# Editing a nanobody against a Lysobacter HPF/RaiA protein

The target is an HPF/RaiA family ribosome-associated protein from Lysobacter.

Target sequence: MRIEINHDKNIQFDESVERHVRQTLDNTLARFADQVTRVEVHLHDKNAERRGANDRQCLLEAKVEGRPPLAVSDDADSIGAAITGAAKKLQRRLDTDLGRLH

Starting nanobody, numbered sequentially along the chain: EVQLVESGGGLVEAGGSLRLSCVASGLTNNIIAMAWFRQVPGQEREFVSHIIWVGGSTYYADSVKGRFTISRDNAKNAMYLQMNELKPDDTAVYYCAAVTGVEGYFTDPSAYAFWGQGTQVTVSS

Here is the predicted structure of the unmutated complex.
């Protein structure tokens, strides 16, 4: 499964964030590895003022063989929490749409 | 709330070009993606193209790939659709759409919360 990570300039993207993205997606999507060929990650700071709640966003777009790309987003107080929340949404939607829950 | 206004539609001969514009206003910082859809009367809206607001990743329907180019201008809060090699089958009302949160498919009109009023494109043979 290939992971491509994009972010806006307001996101502090470092090795720790990259490792968190890759580990989170590898762990949560392991059972779909034969169907999900690529995940595009988009990290966004929705509010540059830093006063809003849940102003960090993670968008995940999964390339699923034989299907249109599936997209989920999550907003949180930190980029790490947004990544984790979006990954859980993606896993649940893949379970529903692909029926691989065991 | 996001408001969207399309412009740039018109009448053009087959093989010609048009450039559509969509200007966004309101709470535009919340936008995660924008898209173009088109509709012929009596038919469902057809996905044309989308662009991810962060990073600028693009995706095209097979029917327009290689002929249409989606782009954005951050300074103007604008999205564009450059339409080249136009065919009569491209005749439709073109709609700009935007989304601020998603769980589904960008190719599905139901994924988009905000819509413009549409701009007519007519391609004569």

All structures and binding outcomes described here are computed predictions, not measurements.

## N29L and T100S

The binder's N29, in CDR1, hydrogen-bonds through its backbone to target H44, while T100, in CDR3, grazes target Q57. Changing them to leucine and serine leaves predicted binding about the same, so the starting design remains the running best.

L29 only brushes H44, but S100 makes a backbone hydrogen bond to Q57, and binder V54 gains contact with target H42. These losses and gains may offset each other.

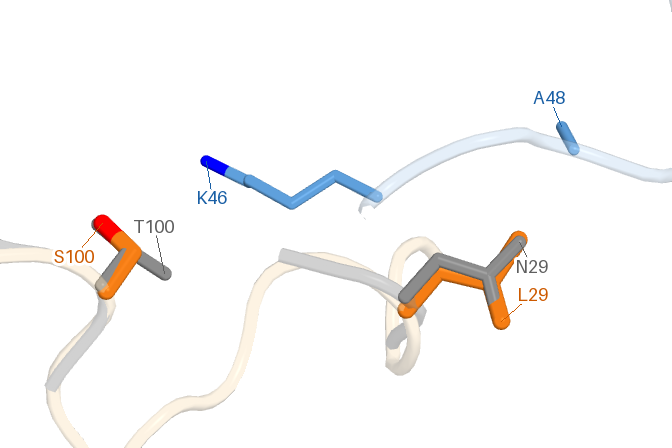
N29L and T100S near target K46 and A48, with old side chains in gray, new ones in orange and target residues in blue. Only one of the repeated predictions is pictured each time, with dashes for its possible hydrogen bonds; only those that persist from model to model count as bonds in the text.

## I32M and T107L

I32 in CDR1 lightly touches target Q57, L59 and S73, and T107 in CDR3 just reaches target P68. With methionine and leucine in their places, the variant is predicted to bind more tightly and becomes the running best.

Both light contacts turn into real packing. Binder E103 also settles against target R93, although binder N30 leaves target K46. Longer nonpolar side chains probably fill gaps at the interface, but neither edit can be credited separately.

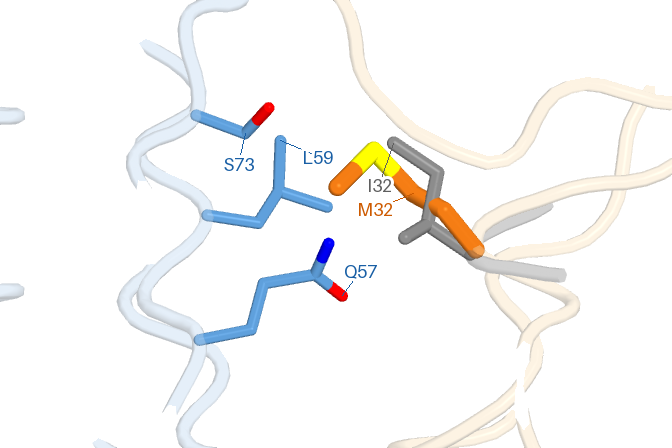
I32M with target Q57, L59 and S73.

## T100L and G104R

In the running best, the backbone of T100 hydrogen-bonds to target Q57, and G104 in CDR3 pairs backbone to backbone with target A71. Introducing leucine and arginine is predicted to destabilize the complex severely, and both edits are dropped.

No reliable binding arrangement emerges, so there are no new contacts to interpret. Arginine may crowd a spot where the backbones approach closely, though the leucine could also be responsible.

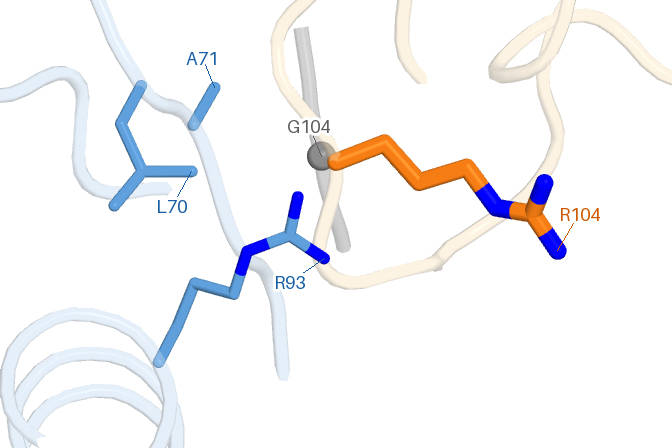
G104R with target L70, A71 and R93.

## G104E and Y105L

This variant puts glutamate at G104, the partner of target A71, and leucine at Y105, which lies against target P68, P69 and L70 and hydrogen-bonds to D97. It comes out far behind in the prediction.

E104 keeps the backbone bond, but L105 holds only L70. Binder V102 and E103 also lose packing with target V72 and R93, respectively. Removing the broad aromatic ring is a plausible cause, and a side chain at 104 may add strain.

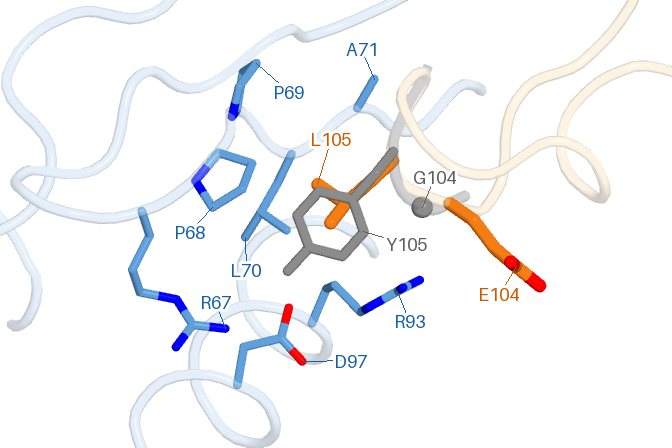
G104E and Y105L with target P68, P69, L70, A71 and D97.

## W53R

W53 in CDR2 has no consistent contact with the target. Replacing it with arginine is predicted to stabilize the complex, and the edit joins the running best.

R53 lies against target H44. Its binder neighbor V54 gives up target D8 but gains packing with N6 and L43 and a backbone hydrogen bond to H42. The flexible arginine seems to help both directly and by letting CDR2 sit more closely on the target's strands.

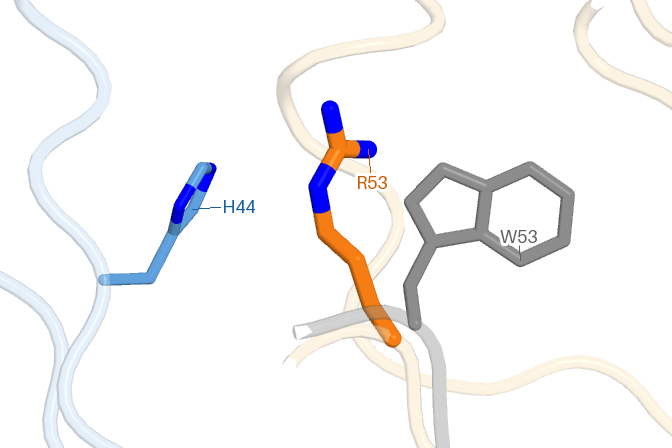
W53R with target H44.

## N30S, Y105F and L107T

Binder N30 skims target K46 and Q57, Y105 covers P68 through L70 and bonds to D97, and L107 rests on P68. Serine, phenylalanine and threonine at these positions make no clear difference to predicted binding, and the running best stands.

S30 behaves like the asparagine, T107 loosens from P68, and F105 keeps the ring's packing without the D97 bond. Neither that bond nor close contact at 107 appears essential.

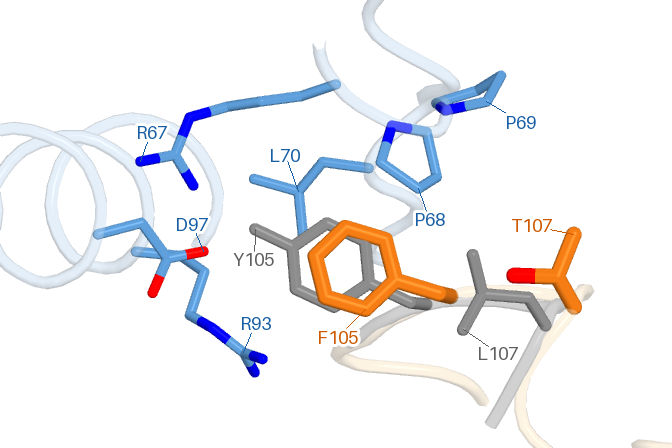
Y105F and L107T with target P68, P69, L70 and D97.

## L27I, G55L and S57N

L27 in CDR1 has no stable target partner. In CDR2, G55 brushes target N6 and S57 hydrogen-bonds to target E40. The variant carrying isoleucine, leucine and asparagine here is predicted to bind much more weakly.

I27 remains uninvolved, L55 meets N6, and N57 trades the E40 bond for contact with H42. Binder V54 loses its hold on L43 and its bond to H42, and binder H50 loses a hydrogen bond to target E61. Larger side chains may displace CDR2, so the added contacts cost more than they bring.

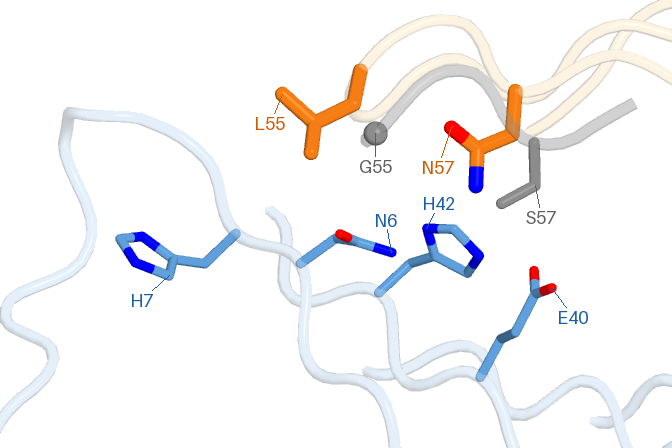
G55L and S57N with target N6, H7, E40 and H42.

## Y105G and L107P

Y105, which spans target P68 through L70 and bonds to D97, becomes glycine, while L107, beside P68, becomes proline. The prediction puts this variant far behind the running best.

P107 still contacts P68, but G105 only grazes P69, L70 and R93. Losing the ring probably leaves this patch uncovered. Flexible glycine and rigid proline could also alter the shape of CDR3.

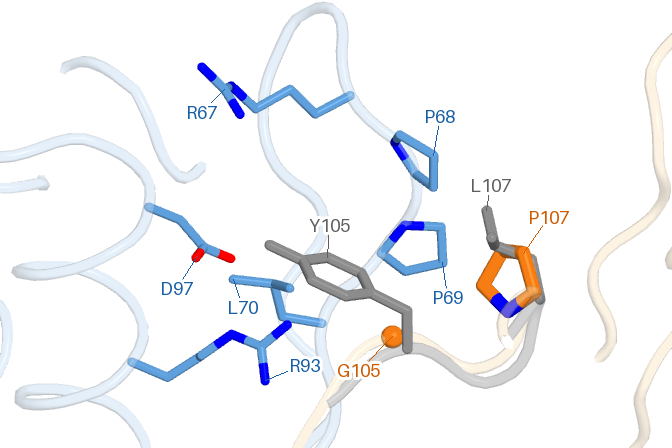
Y105G and L107P with target P68, P69, L70 and D97.

## G55D and F106Y

Here aspartate replaces G55, which lightly contacts target N6, and tyrosine replaces F106, a CDR3 residue seated on target L59, E61 and A71. Predicted binding weakens sharply.

The nanobody has no dependable modelled position on the target. The tyrosine hydroxyl may not fit the site that holds F106, or the aspartate may disturb CDR2; this variant cannot distinguish the two.

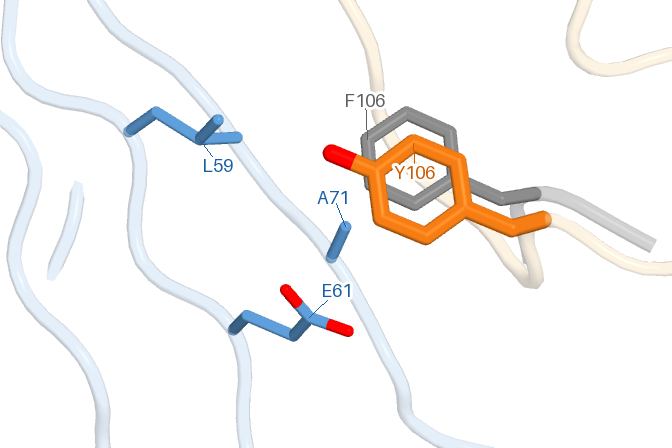
F106Y with target L59, E61 and A71.

## V102S

V102 in CDR3 nestles against target A71 and V72, while its backbone hydrogen-bonds to S73. Serine alone at this position is predicted to destabilize the complex greatly.

S102 retains the hydrogen bonds but loses the packing, and binder F106 loses contact with target E61. Backbone bonding is apparently not enough. Valine supplies nonpolar surface and favors an extended backbone, both useful alongside a target strand.

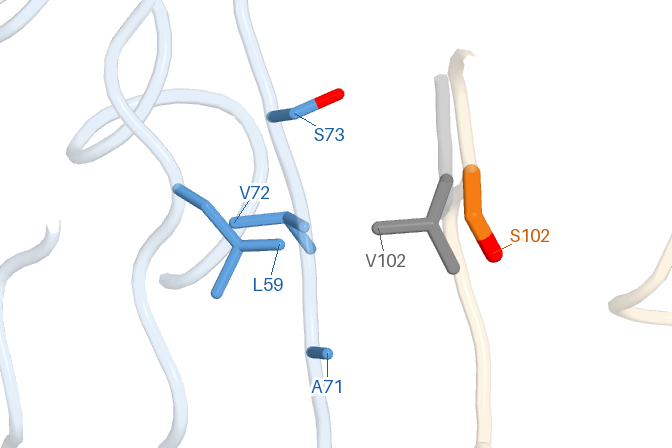
V102S with target L59, A71, V72 and S73.

## Y105F

This edit removes only the hydroxyl of Y105, whose side chain contacts target P68, P69 and L70 and hydrogen-bonds to D97. The variant comes out level with the running best in the prediction and is not adopted.

F105 preserves the packing and gives up the bond. The ring therefore seems to be what matters, perhaps because water can satisfy D97 about as well as tyrosine does.

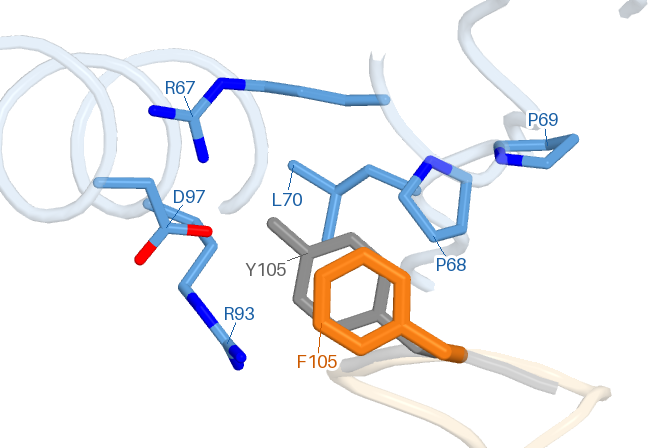
Y105F with target P68, P69, L70 and D97.

## N30A and E103R

Binder N30 sits loosely by target K46 and Q57. E103 forms a salt bridge with target R92 and a backbone hydrogen bond to R93. With alanine and arginine substituted, the nanobody is predicted to bind far more weakly.

A30 still grazes K46. R103 keeps the backbone bond but loses the salt bridge and brings positive charge close to target K89. Binder I52 and F106 also slip off target L59. Charge reversal beside this basic helix is the likelier cause, though it is not tested alone.

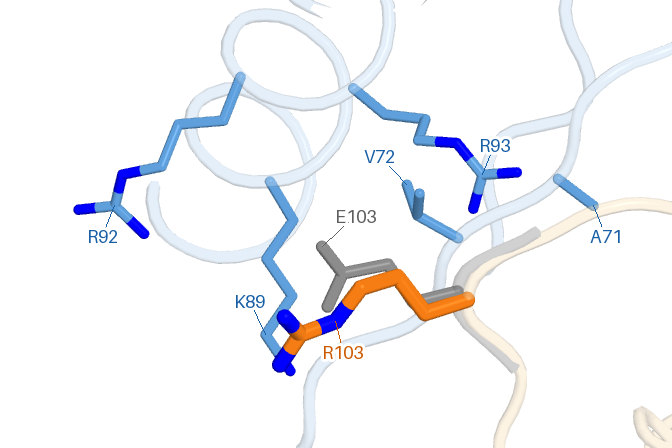
E103R with target K89, R92 and R93.

## Y59D, T100N and Y105F

Y59 in CDR2 leans on target P69, T100 only just contacts Q57 in the running best, and Y105 covers P68 through L70 and bonds to D97. Changed to aspartate, asparagine and phenylalanine, they give a variant that comes out ahead in the prediction. All three edits are carried forward.

D59 has no lasting target contact, N100 makes a backbone hydrogen bond to Q57, and F105 keeps its packing. Binder N30 regains target K46, while binder H50 loses its bond to E61. Since Y105F alone is neutral, the gain probably involves the other edits, but the contacts do not clearly explain it.

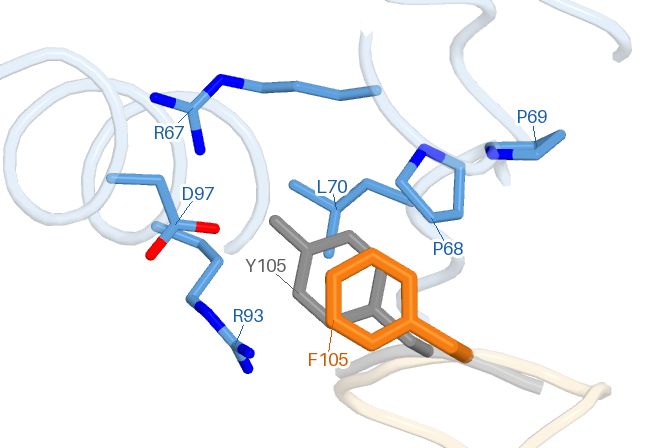
Y105F with target P68, P69, L70 and D97.

## V102S and F106L

Serine replaces V102, which contacts target A71 and V72 and bonds to S73, and leucine replaces F106, which rests on L59, E61 and A71. The result is a large predicted destabilization.

S102 keeps only its backbone bonds, and L106 reaches only A71. Binder D59 also ends up near the like-charged target E61. Thinner packing is the likely problem, but V102S is already damaging alone, so the cost of F106L is uncertain.

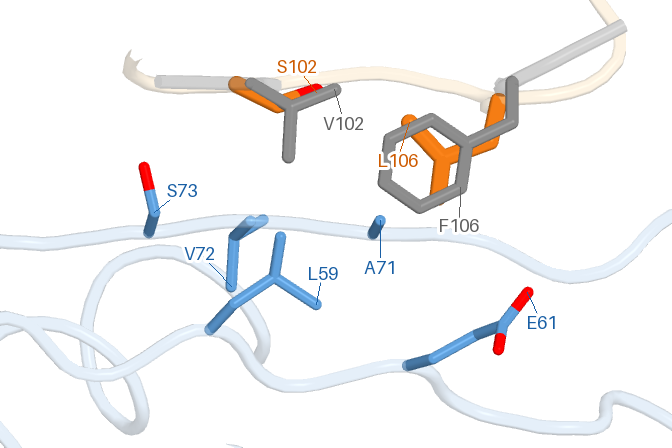
V102S and F106L with target L59, E61, A71, V72 and S73.

## N30P

Binder N30 now lies against target K46. Proline in its place leaves the predicted stability essentially unchanged, and the running best is kept.

P30 contacts target H44, K46 and E49, and binder R53 forms a salt bridge with E49. Binder N29 swaps its bond to H44 for one to target R50. This region seems to accept alternative arrangements, with the extra contacts bringing no clear advantage.

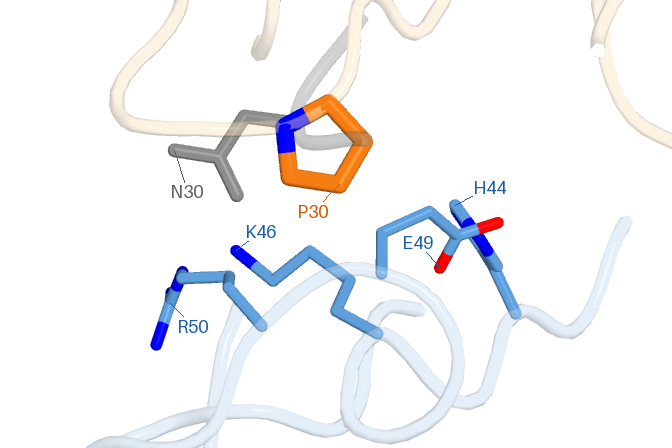
N30P with target H44, K46, E49 and R50.

## V102S with D59, N100 and F105 in place

V102 still sits on target A71 and V72 and bonds to S73. Changing it alone to serine in the current running best is predicted to weaken binding drastically.

This time no trustworthy bound structure is obtained. The edits adopted since its earlier test apparently cannot make up for the valine's packing.

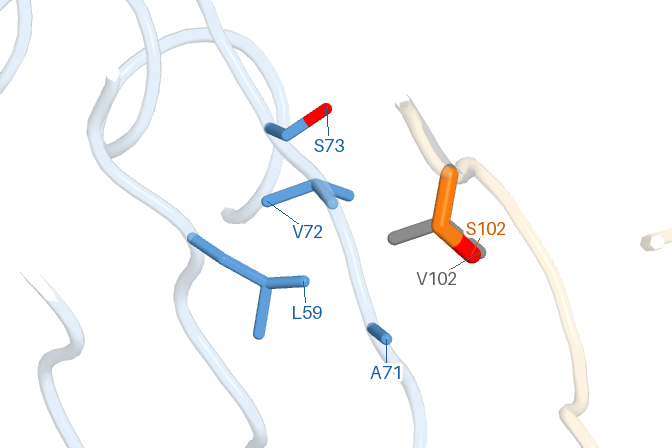
V102S with target L59, A71, V72 and S73.

## N30S and V102S

Serine goes in at both N30, which contacts target K46, and V102, which lies along target A71, V72 and S73. This variant falls far behind in the prediction.

S30 only skims K46 and Q57. S102 loses its packing and its backbone-to-backbone bond, though another hydrogen bond to S73 survives, and binder I52 leaves target L59. Given its effect alone, V102S is probably enough to explain the result.

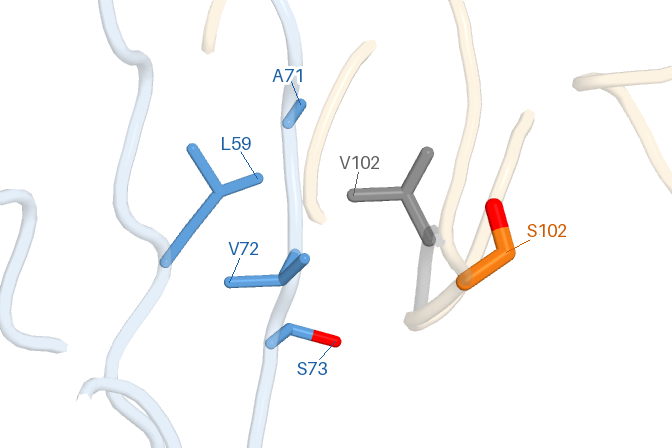
V102S with target L59, A71, V72 and S73.

## G55D, F105S and L107W

G55 brushes target N6, F105 covers P68 through L70, and L107 contacts P68. With aspartate, serine and tryptophan, the variant is predicted to bind more weakly and is not kept.

D55 contacts and hydrogen-bonds to target H42, S105 bonds to the backbone of P69, and W107 spreads over P68 and P69. However, the ring at 105 is gone, and binder N29, N30 and R53 lose their contacts with target H44 and K46. Tryptophan may partly replace the missing ring. Because G55D allows a modelled complex here, F106Y looks more suspect in their earlier pairing.

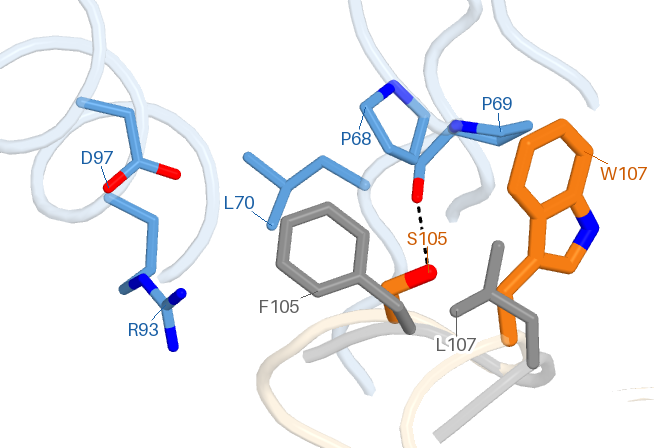
F105S and L107W with target P68, P69 and L70.

## The overall best design

The best design carries I32M, W53R, Y59D, T100N, Y105F and T107L. It is predicted to bind far more tightly than the starting nanobody, and its interface is modelled with confidence.

Final sequence: EVQLVESGGGLVEAGGSLRLSCVASGLTNNIMAMAWFRQVPGQEREFVSHIIRVGGSTDYADSVKGRFTISRDNAKNAMYLQMNELKPDDTAVYYCAAVNGVEGFFLDPSAYAFWGQGTQVTVSS

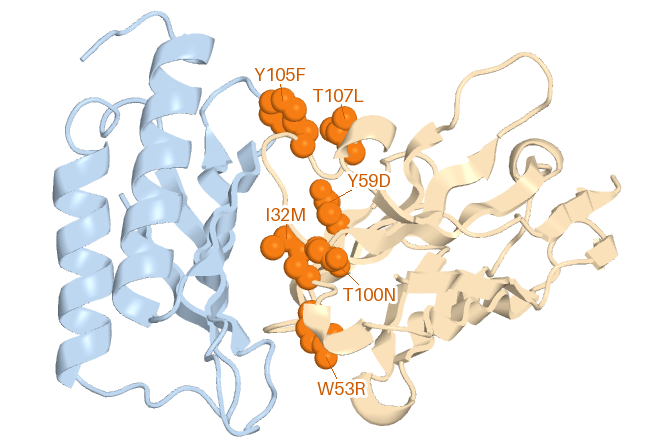
The whole final complex, with the target in pale blue, the binder in pale orange and side chains that differ from the start as orange spheres.

## What this target wants from a binder

The predictions favor a CDR3 that pairs its backbone with target A71 and S73 and surrounds those bonds with nonpolar packing. Valine at binder 102 has the clearest support. Position 105 is best served by an aromatic ring over target P68 through L70, with tyrosine and phenylalanine performing alike. Evidence from combined edits also favors glycine at 104, phenylalanine at 106 on target L59, E61 and A71, and glutamate at 103 facing the basic helix.

Outside CDR3, the predictions favor arginine at 53 against target H44, with I52 and V54 lying on the neighboring strands and small residues at 55 and 57. Methionine at 32, leucine at 107, aspartate at 59 and asparagine at 100 belong to favorable combinations, although their individual contributions are unknown. Position 30 appears tolerant.

The predictions argue against serine at 102 and, less directly, against losing the ring at 105, changing F106, adding bulk at 55 or 104, and placing positive charge at 103. New contacts elsewhere do not make up for disturbing this core in any variant modelled here.